The target was small ribosomal subunit protein uS11 from Neorickettsia.

Target sequence: MREKKSIVSGNAHVIVTFNNVYISVTDHQGNVQGWASSGSVGFKGNKKSTAYAAQSVATTLMTKLKRIGLKILNVHLSGSNPIREAALRAIRNSGIVIISLQDMTPVPHNGVRLRRRRRV

Starting minibinder sequence: SDEEDFGKALRLLLREYEIFLKTGDPEKLLDFVRRNIDNPKVRAILLDIAQTWIQEYEEALRNQ

The two are predicted to dock like this:
Amino acid sequence: MREKKSIVSGNAHVIVTFNNVYISVTDHQGNVQGWASSGSVGFKGNKKSTAYAAQSVATTLMTKLKRIGLKILNVHLSGSNPIREAALRAIRNSGIVIISLQDMTPVPHNGVRLRRRRRV
Amino acid sequence: SDEEDFGKALRLLLREYEIFLKTGDPEKLLDFVRRNIDNPKVRAILLDIAQTWIQEYEEALRNQ
Repeated sequence: MREKKSIVSGNAHVIVTFNNVYISVTDHQGNVQGWASSGSVGFKGNKKSTAYAAQSVATTLMTKLKRIGLKILNVHLSGSNPIREAALRAIRNSGIVIISLQDMTPVPHNGVRLRRRRRV
Repeated sequence: SDEEDFGKALRLLLREYEIFLKTGDPEKLLDFVRRNIDNPKVRAILLDIAQTWIQEYEEALRNQ
């Protein structure tokens, strides 16, 4: 049963991997209000992680969420790949107001070393 | 509901990632996904994400 028909503001996670683009929007309590991936919008193979795919994923998701009232996002970007900029541009162009932008790119803490990777 | 499964799983992965940033232990992050995400479609997505984050972290340690 839906408790809430609309969401005005939320938190978006834009995640670019080597293989795909994923975008997820949650409310402030962390409950997902919508998500899309380059696979979910029909891209295949090496086209899944492209600027055009990122634009398409963002546009599709923003259109869906605007129908339920979304106007404002805090955006968290992940990945060092410039493809995430295409997703960000598409979110802006949809008419959504971005009130914060955080880069989630990893920064190692001082003194941290990687542990041995597991072998088969 | 793949959407609900993904949302719950992503929230958990983000918390586990914060631990990974402090420990530098990539196998713990990957093992988390393997053991705690039952939906195979969602698990594949989260493994894709986790592997990319680990590789970017390794590159950051090397000075890119």

Binding was never measured; all structures and outcomes described here were computed predictions.

The first round introduced p.Asp31Glu/p.Leu61Lys into the binder and scored about level with the starting design, which remained the parent. Position 31, in helix 2, had no steady target contact with either side chain. Leu61, in helix 3, had packed against target Pro108 and Leu114, whereas lysine only grazed Pro108, with no evident cost to the pair.

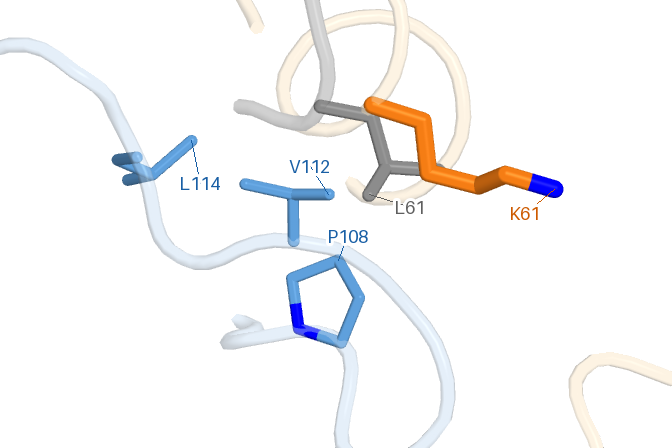
The p.Leu61Lys site, with the old side chain in gray, the new one in orange and target Pro108, Val112 and Leu114 in blue. Dashes in these pictures mark polar contacts in a single prediction; the text follows the consensus of the predictions, so the two can differ.

In round 2, p.Glu3Pro scored on a par with the parent and was not retained. Glu3, in helix 1, had rested on target Val32 and Trp35 and hydrogen-bonded to the Gly34 backbone; proline kept only the Val32 contact. Packing elsewhere showed both gains and losses, which may have offset each other.

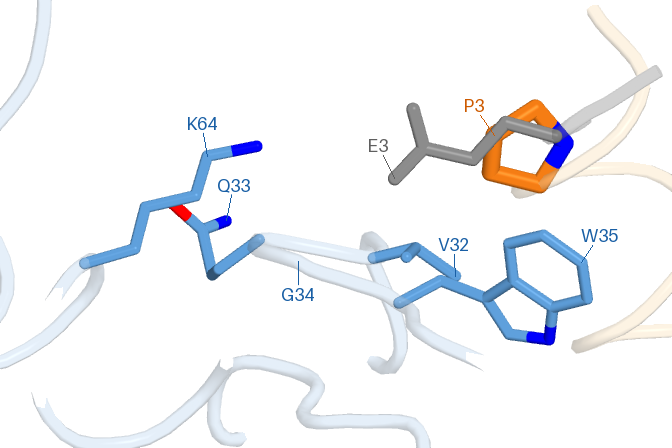
The p.Glu3Pro substitution beside target Val32, Gly34 and Trp35.

Round 3 tested p.Ala60Met, which scored much like the parent. The longer side chain in helix 3 kept alanine's contact with target Pro108 and also reached Pro106. This extra nonpolar contact brought no evident benefit, and Ala60 stayed.

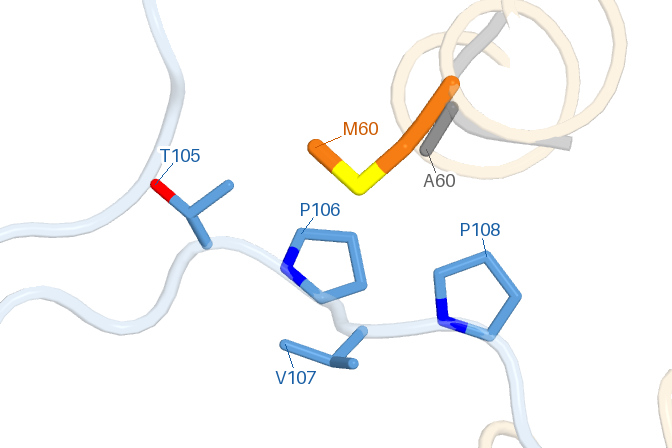
The p.Ala60Met substitution with target Thr105 through Pro108.

With p.Phe6Tyr/p.Leu14Tyr, round 4 scored above the parent and replaced it. In helix 1, Tyr6 preserved the packing of phenylalanine on target Trp35 and added Ser24. Leu14 had packed against target His13, whereas Tyr14 hydrogen-bonded to it and lay against Met104. A ring bearing a hydroxyl plausibly suited this mixed polar and nonpolar surface, although neither substitution was tested alone.

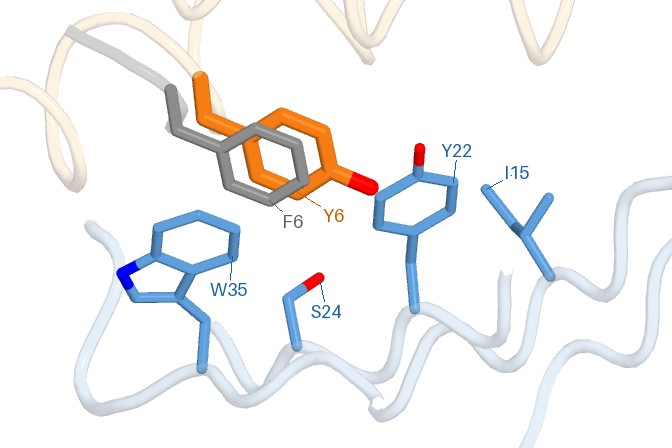
The p.Phe6Tyr substitution among target Ile15, Tyr22, Ser24 and Trp35.

Round 5 combined p.Asp48His/p.Glu56His, scored far below the new parent and was discarded. In helix 3, Asp48 had hydrogen-bonded to target Thr17, Asn19, Asn20 and Tyr22, while Glu56 had contacted target Gly79 and bonded to the Ser80 backbone. The variant could not be placed on the target with confidence. Disruption of these polar contacts was a likely cause, but the two substitutions could not be judged separately.

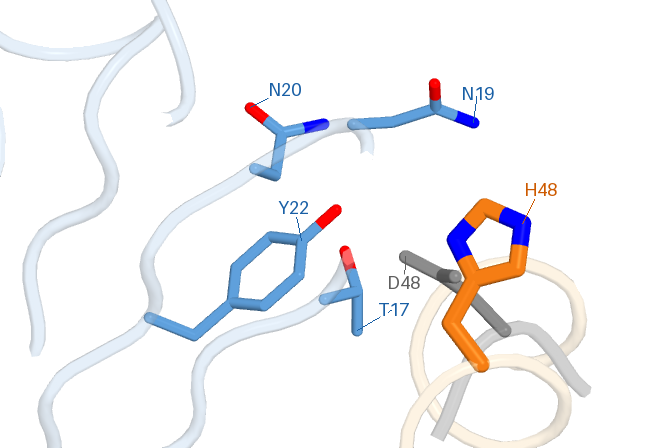
The p.Asp48His substitution with target Thr17, Asn19, Asn20 and Tyr22.

The p.Gly7Asp/p.Trp53Tyr variant of round 6 also scored far below the parent and was dropped. In helix 1, Asp7 pressed against target Val32, which glycine had scarcely reached. In helix 3, Tyr53 kept tryptophan's hydrogen bond to target Ser78 but packed on Pro106 instead of Ser78. Binder Glu3 lost contacts with target Gly34 and the Trp35 backbone, and binder Tyr6 lost target Ser24. A carboxylate against a nonpolar valine may have unsettled helix 1, though this round alone could not apportion the loss.

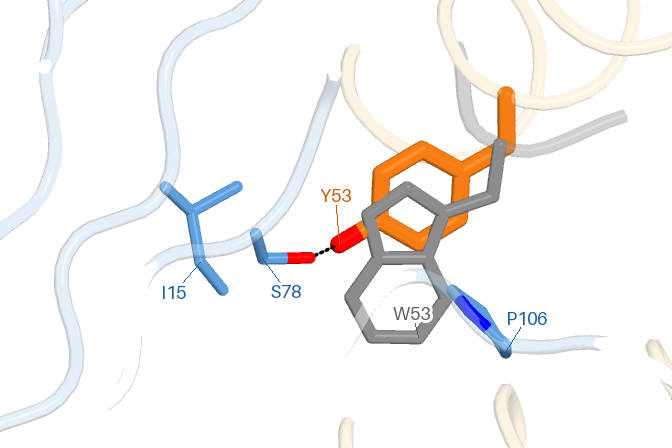
The p.Trp53Tyr substitution near target Ile15, Ser78 and Pro106.

In round 7, p.Arg11Asn/p.Arg62Trp scored about the same as the parent, which was kept. Arg11, in helix 1, had only brushed target Gln29 and Gly30, and asparagine made no lasting contact. Position 62, in helix 3, did not steadily engage the target as either residue. Both sites appeared peripheral.

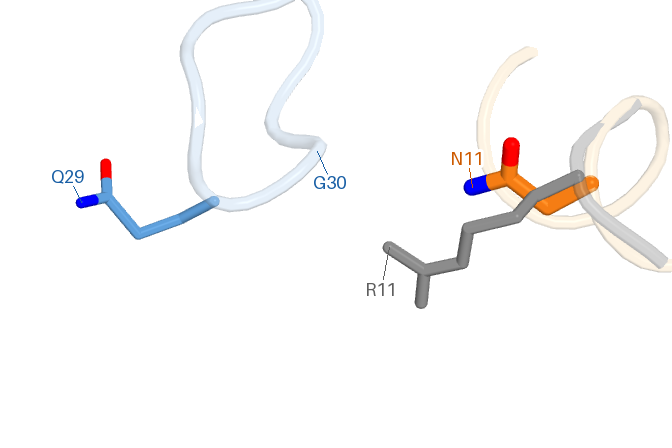
The p.Arg11Asn substitution beside target Gln29 and Gly30.

Round 8 introduced p.Asp48Leu alone, which scored far below the parent and was rejected. No reliable binding arrangement was predicted. Leucine resembles aspartate in its branching but has no side-chain atoms able to hydrogen-bond with target Thr17, Asn19, Asn20 or Tyr22. The result suggested that the carboxylate anchored the binder at this polar site.

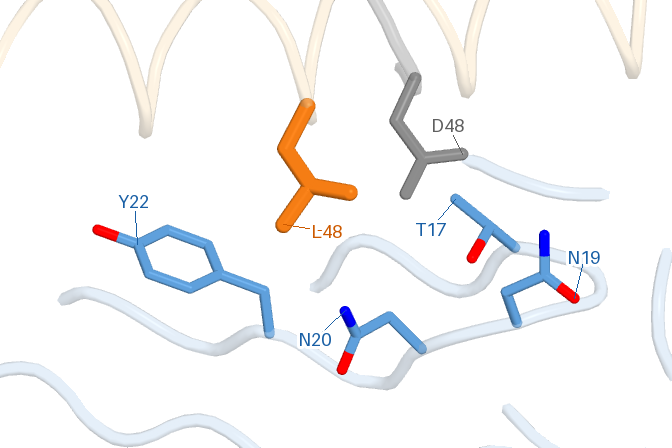
The p.Asp48Leu substitution with target Thr17, Asn19, Asn20 and Tyr22.

For p.Trp53Met, in round 9, the score fell below that of the parent, so tryptophan stayed. Trp53 had both packed against and hydrogen-bonded to target Ser78, while methionine held no steady contact. The flexible thioether presumably could replace neither the flat indole surface nor its hydrogen-bond donor.

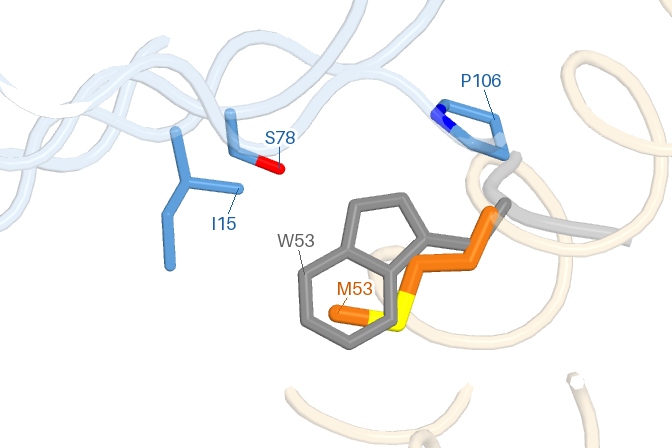
The p.Trp53Met substitution near target Ile15, Ser78 and Pro106.

Round 10, p.Leu61Ile, scored roughly level with the parent and was not carried forward. Isoleucine gave up leucine's packing on target Pro108 and Val112. Elsewhere, binder Tyr17 gained a hydrogen bond to the target Pro106 backbone, and binder Tyr14 lost its bond to target His13. As in the first round, packing from position 61 seemed dispensable.

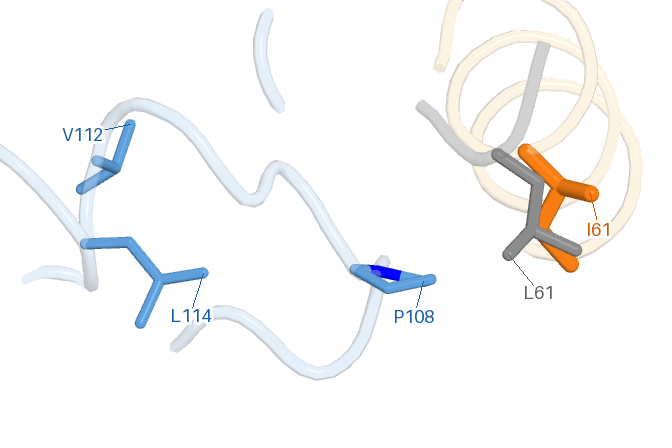
The p.Leu61Ile substitution with target Pro108, Val112 and Leu114.

Tested by itself in round 11, p.Trp53Tyr scored below the parent and was set aside. Tyrosine retained the hydrogen bond and packing with target Ser78 and added Pro106, so the contacts did not explain the decline; the larger indole may simply have fitted better. The loss was smaller than in round 6, from the same parent, implying that Asp7 had added to the damage there.

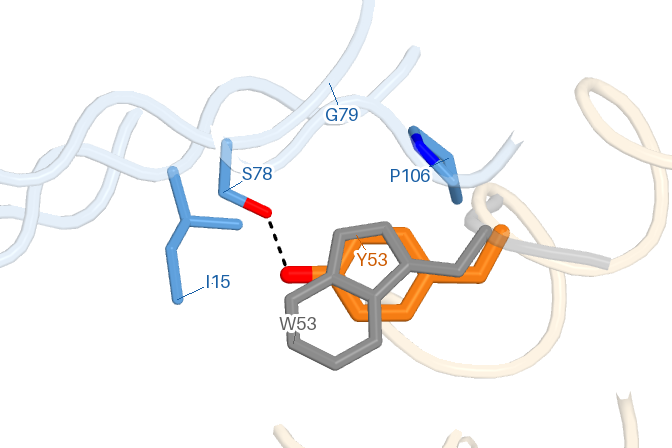
The p.Trp53Tyr substitution among target Ile15, Ser78, Gly79 and Pro106.

Round 12 paired p.Tyr17Arg/p.Leu21Val and scored above the parent, so both substitutions were carried forward. In helix 1, Tyr17 had packed only on target Pro106. Arg17 lay against both Met104 and Pro106 and hydrogen-bonded to the target backbone at Met104 and Thr105. Val21 kept leucine's contact with target His109 and added Pro106, which binder Phe20 and Tyr57 now also contacted. Arginine, with a long aliphatic stem and a tip that donates hydrogen bonds, plausibly suited the backbone carbonyls of this loop, but its share of the gain was not isolated.

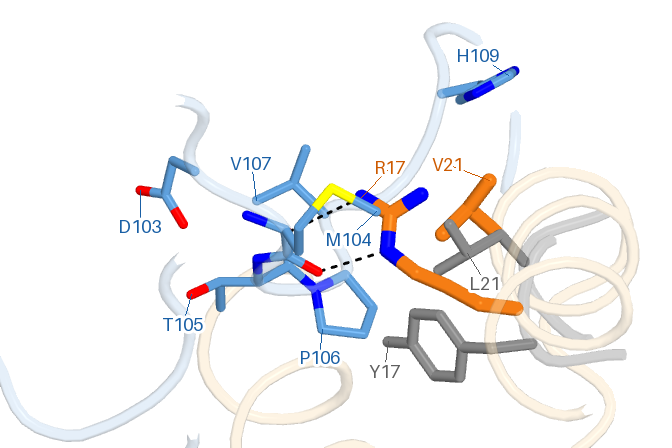
The p.Tyr17Arg/p.Leu21Val substitutions alongside target Met104, Thr105, Pro106 and His109.

Repeated on this parent in round 13, p.Asp48Leu again scored far below and was discarded. Asp48 had still been bonded to target Thr17, Asn19, Asn20 and Tyr22, and with leucine the binder's placement once more became uncertain. The added contacts around target Pro106 evidently could not compensate.

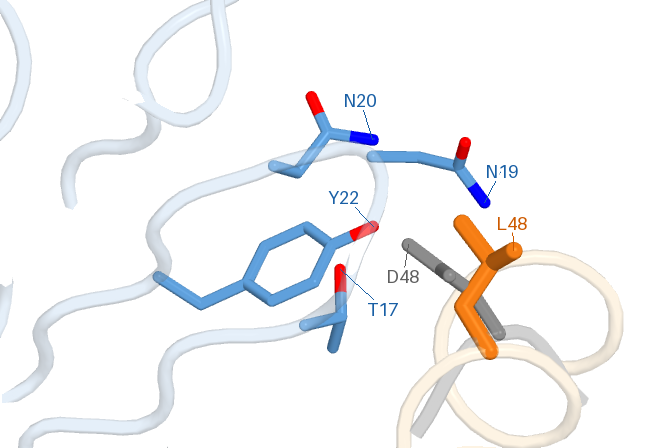
The p.Asp48Leu variant laid onto the earlier design's pose, with target Thr17, Asn19, Asn20 and Tyr22.

In round 14, p.Glu56Ile scored above the parent and took its place. Glu56 had lost its bond to the target Ser80 backbone in round 12 and now only skimmed Gly79, Ser80 and Thr105. Isoleucine packed against Thr105, although binder Arg17 lost its bond to that residue's backbone. Exchanging a poorly engaged charge for a branched nonpolar side chain probably made this position easier to bury.

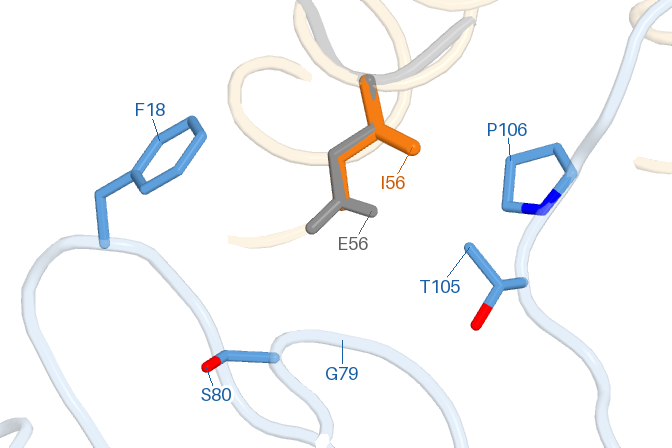
The p.Glu56Ile substitution near target Gly79, Ser80 and Thr105.

The p.Tyr57Asn substitution of round 15 scored far below the parent and was not kept. From helix 3, Tyr57 had lain across target Pro106, Val107 and Pro108, all of which the shorter asparagine hardly reached. Aromatic rings pack well against proline, and a small amide probably left this nonpolar stretch poorly covered.

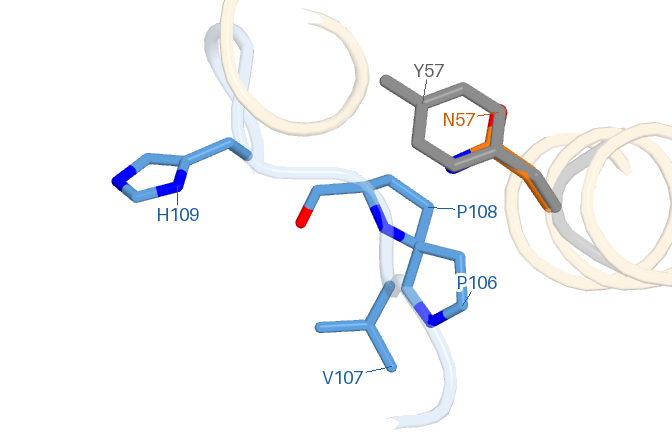
The p.Tyr57Asn substitution with target Pro106 through His109.

Round 16 returned to p.Glu3Pro, which this time scored above the parent and was adopted. Glu3 had packed on target Val32 and Trp35 and formed a salt bridge with target Lys64. Proline touched Val32 and Trp35 only lightly, and binder Ile45 also lost its contact with Trp35, so the contacts did not account for the gain. Proline can be favorable in the first turn of a helix, but given the neutral result in round 2, any such benefit apparently depended on the rest of the sequence.

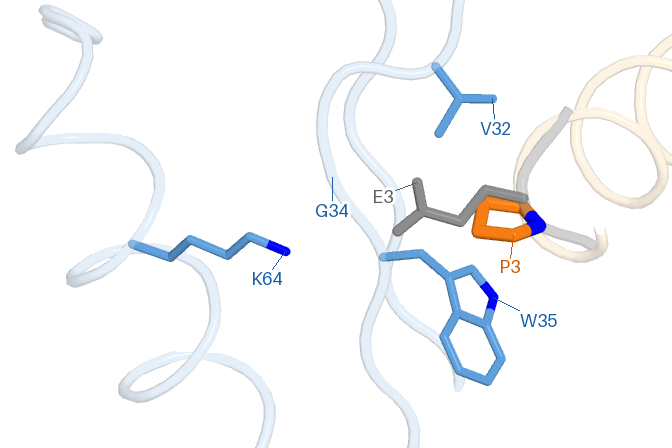
The p.Glu3Pro substitution beside target Val32, Trp35 and Lys64.

With p.Thr52Val/p.Tyr57Trp, round 17 scored far below the parent, which was retained. In helix 3, Val52 preserved threonine's packing on target Thr17 and Phe18 but, lacking a hydroxyl, lost the hydrogen bond to the Phe18 backbone. Trp57 still covered target Pro106 through Pro108 and added a bond to the Val107 backbone. The missing hydroxyl, the bulkier ring or both could have been responsible.

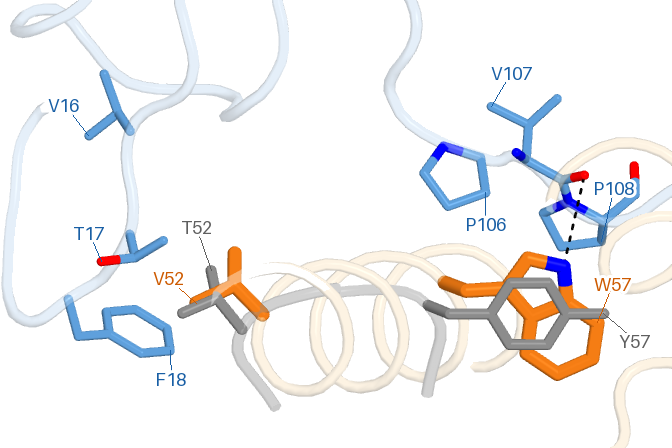
The p.Thr52Val/p.Tyr57Trp substitutions with target Thr17, Phe18 and Pro106 through Pro108.

Round 18 tested p.Arg17Ile, and the variant scored far below the parent and was rejected. Isoleucine still packed on target Pro106 but lost both the packing and the backbone hydrogen bond that arginine had made with Met104. Binder Phe20 also lost contact with Pro106. This supported the inference that position 17 benefited from arginine's reach and polar tip, beyond nonpolar contact alone.

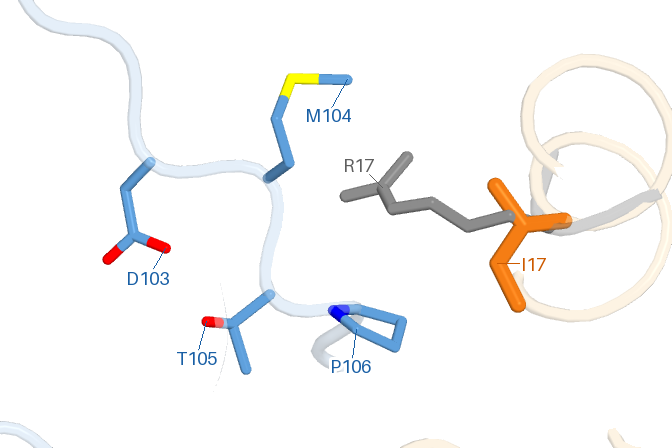
The p.Arg17Ile substitution beside target Asp103 through Pro106.

In round 19, p.Phe20Met/p.Ile45Leu scored below the parent and was not adopted. Like the residues they replaced, Met20 in helix 1 packed on target Pro106 and Leu45 in helix 3 on target Tyr22, while binder Lys22 lost contact with target His109. These largely unchanged contacts offered little explanation, and neither substitution could be singled out.

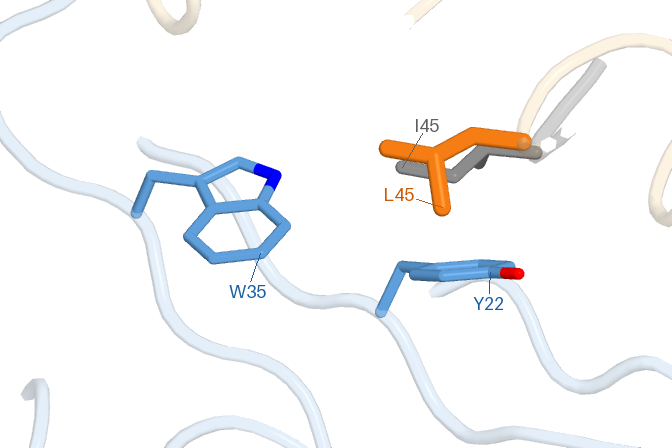
The p.Ile45Leu substitution near target Tyr22 and Trp35.

The best design overall came from round 16 and carried p.Glu3Pro/p.Phe6Tyr/p.Leu14Tyr/p.Tyr17Arg/p.Leu21Val/p.Glu56Ile. It scored far above the starting design, and its interface was predicted with confidence.

Final minibinder sequence: SDPEDYGKALRLLYREREIFVKTGDPEKLLDFVRRNIDNPKVRAILLDIAQTWIQIYEEALRNQ

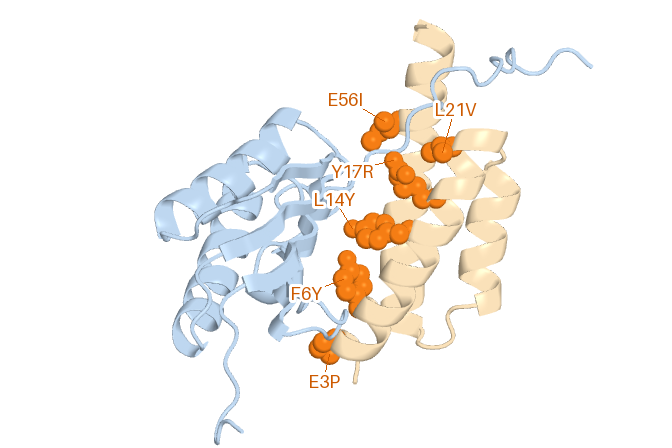
The whole final complex, with the target in pale blue, the binder in pale orange and the side chains that differ from the start as orange spheres.

Taken together, the predictions favored a binder that combined a polar anchor with close packing on a proline-rich target loop. In helix 3, the anchor was Asp48, hydrogen-bonded to target Thr17, Asn19, Asn20 and Tyr22. Tryptophan at binder position 53 was preferred over methionine or tyrosine at target Ser78, the nonpolar Ile56 suited target Thr105, and the ring of Tyr57 covered target Pro106 through Pro108. Binder Ile45 and Ile49 packed on target Tyr22, and binder Thr52 bonded to the target Phe18 backbone, though their individual contributions were not established.

In helix 1, the predictions favored arginine at position 17, long enough to bond to the target Met104 backbone while lying against Pro106, with Phe20 and Val21 of the binder packed alongside. Tyrosines at positions 6 and 14 were favored as a pair, facing target Ser24, Trp35, His13 and Met104, whereas proline at position 3 helped only in the later background. The substitutions tried at binder positions 11, 31, 60, 61 and 62 made little difference. The predictions argued against removing the carboxylate at 48, shrinking the aromatic residues at 53 or 57, placing a short nonpolar side chain at 17 and, probably, introducing aspartate at 7 against target Val32.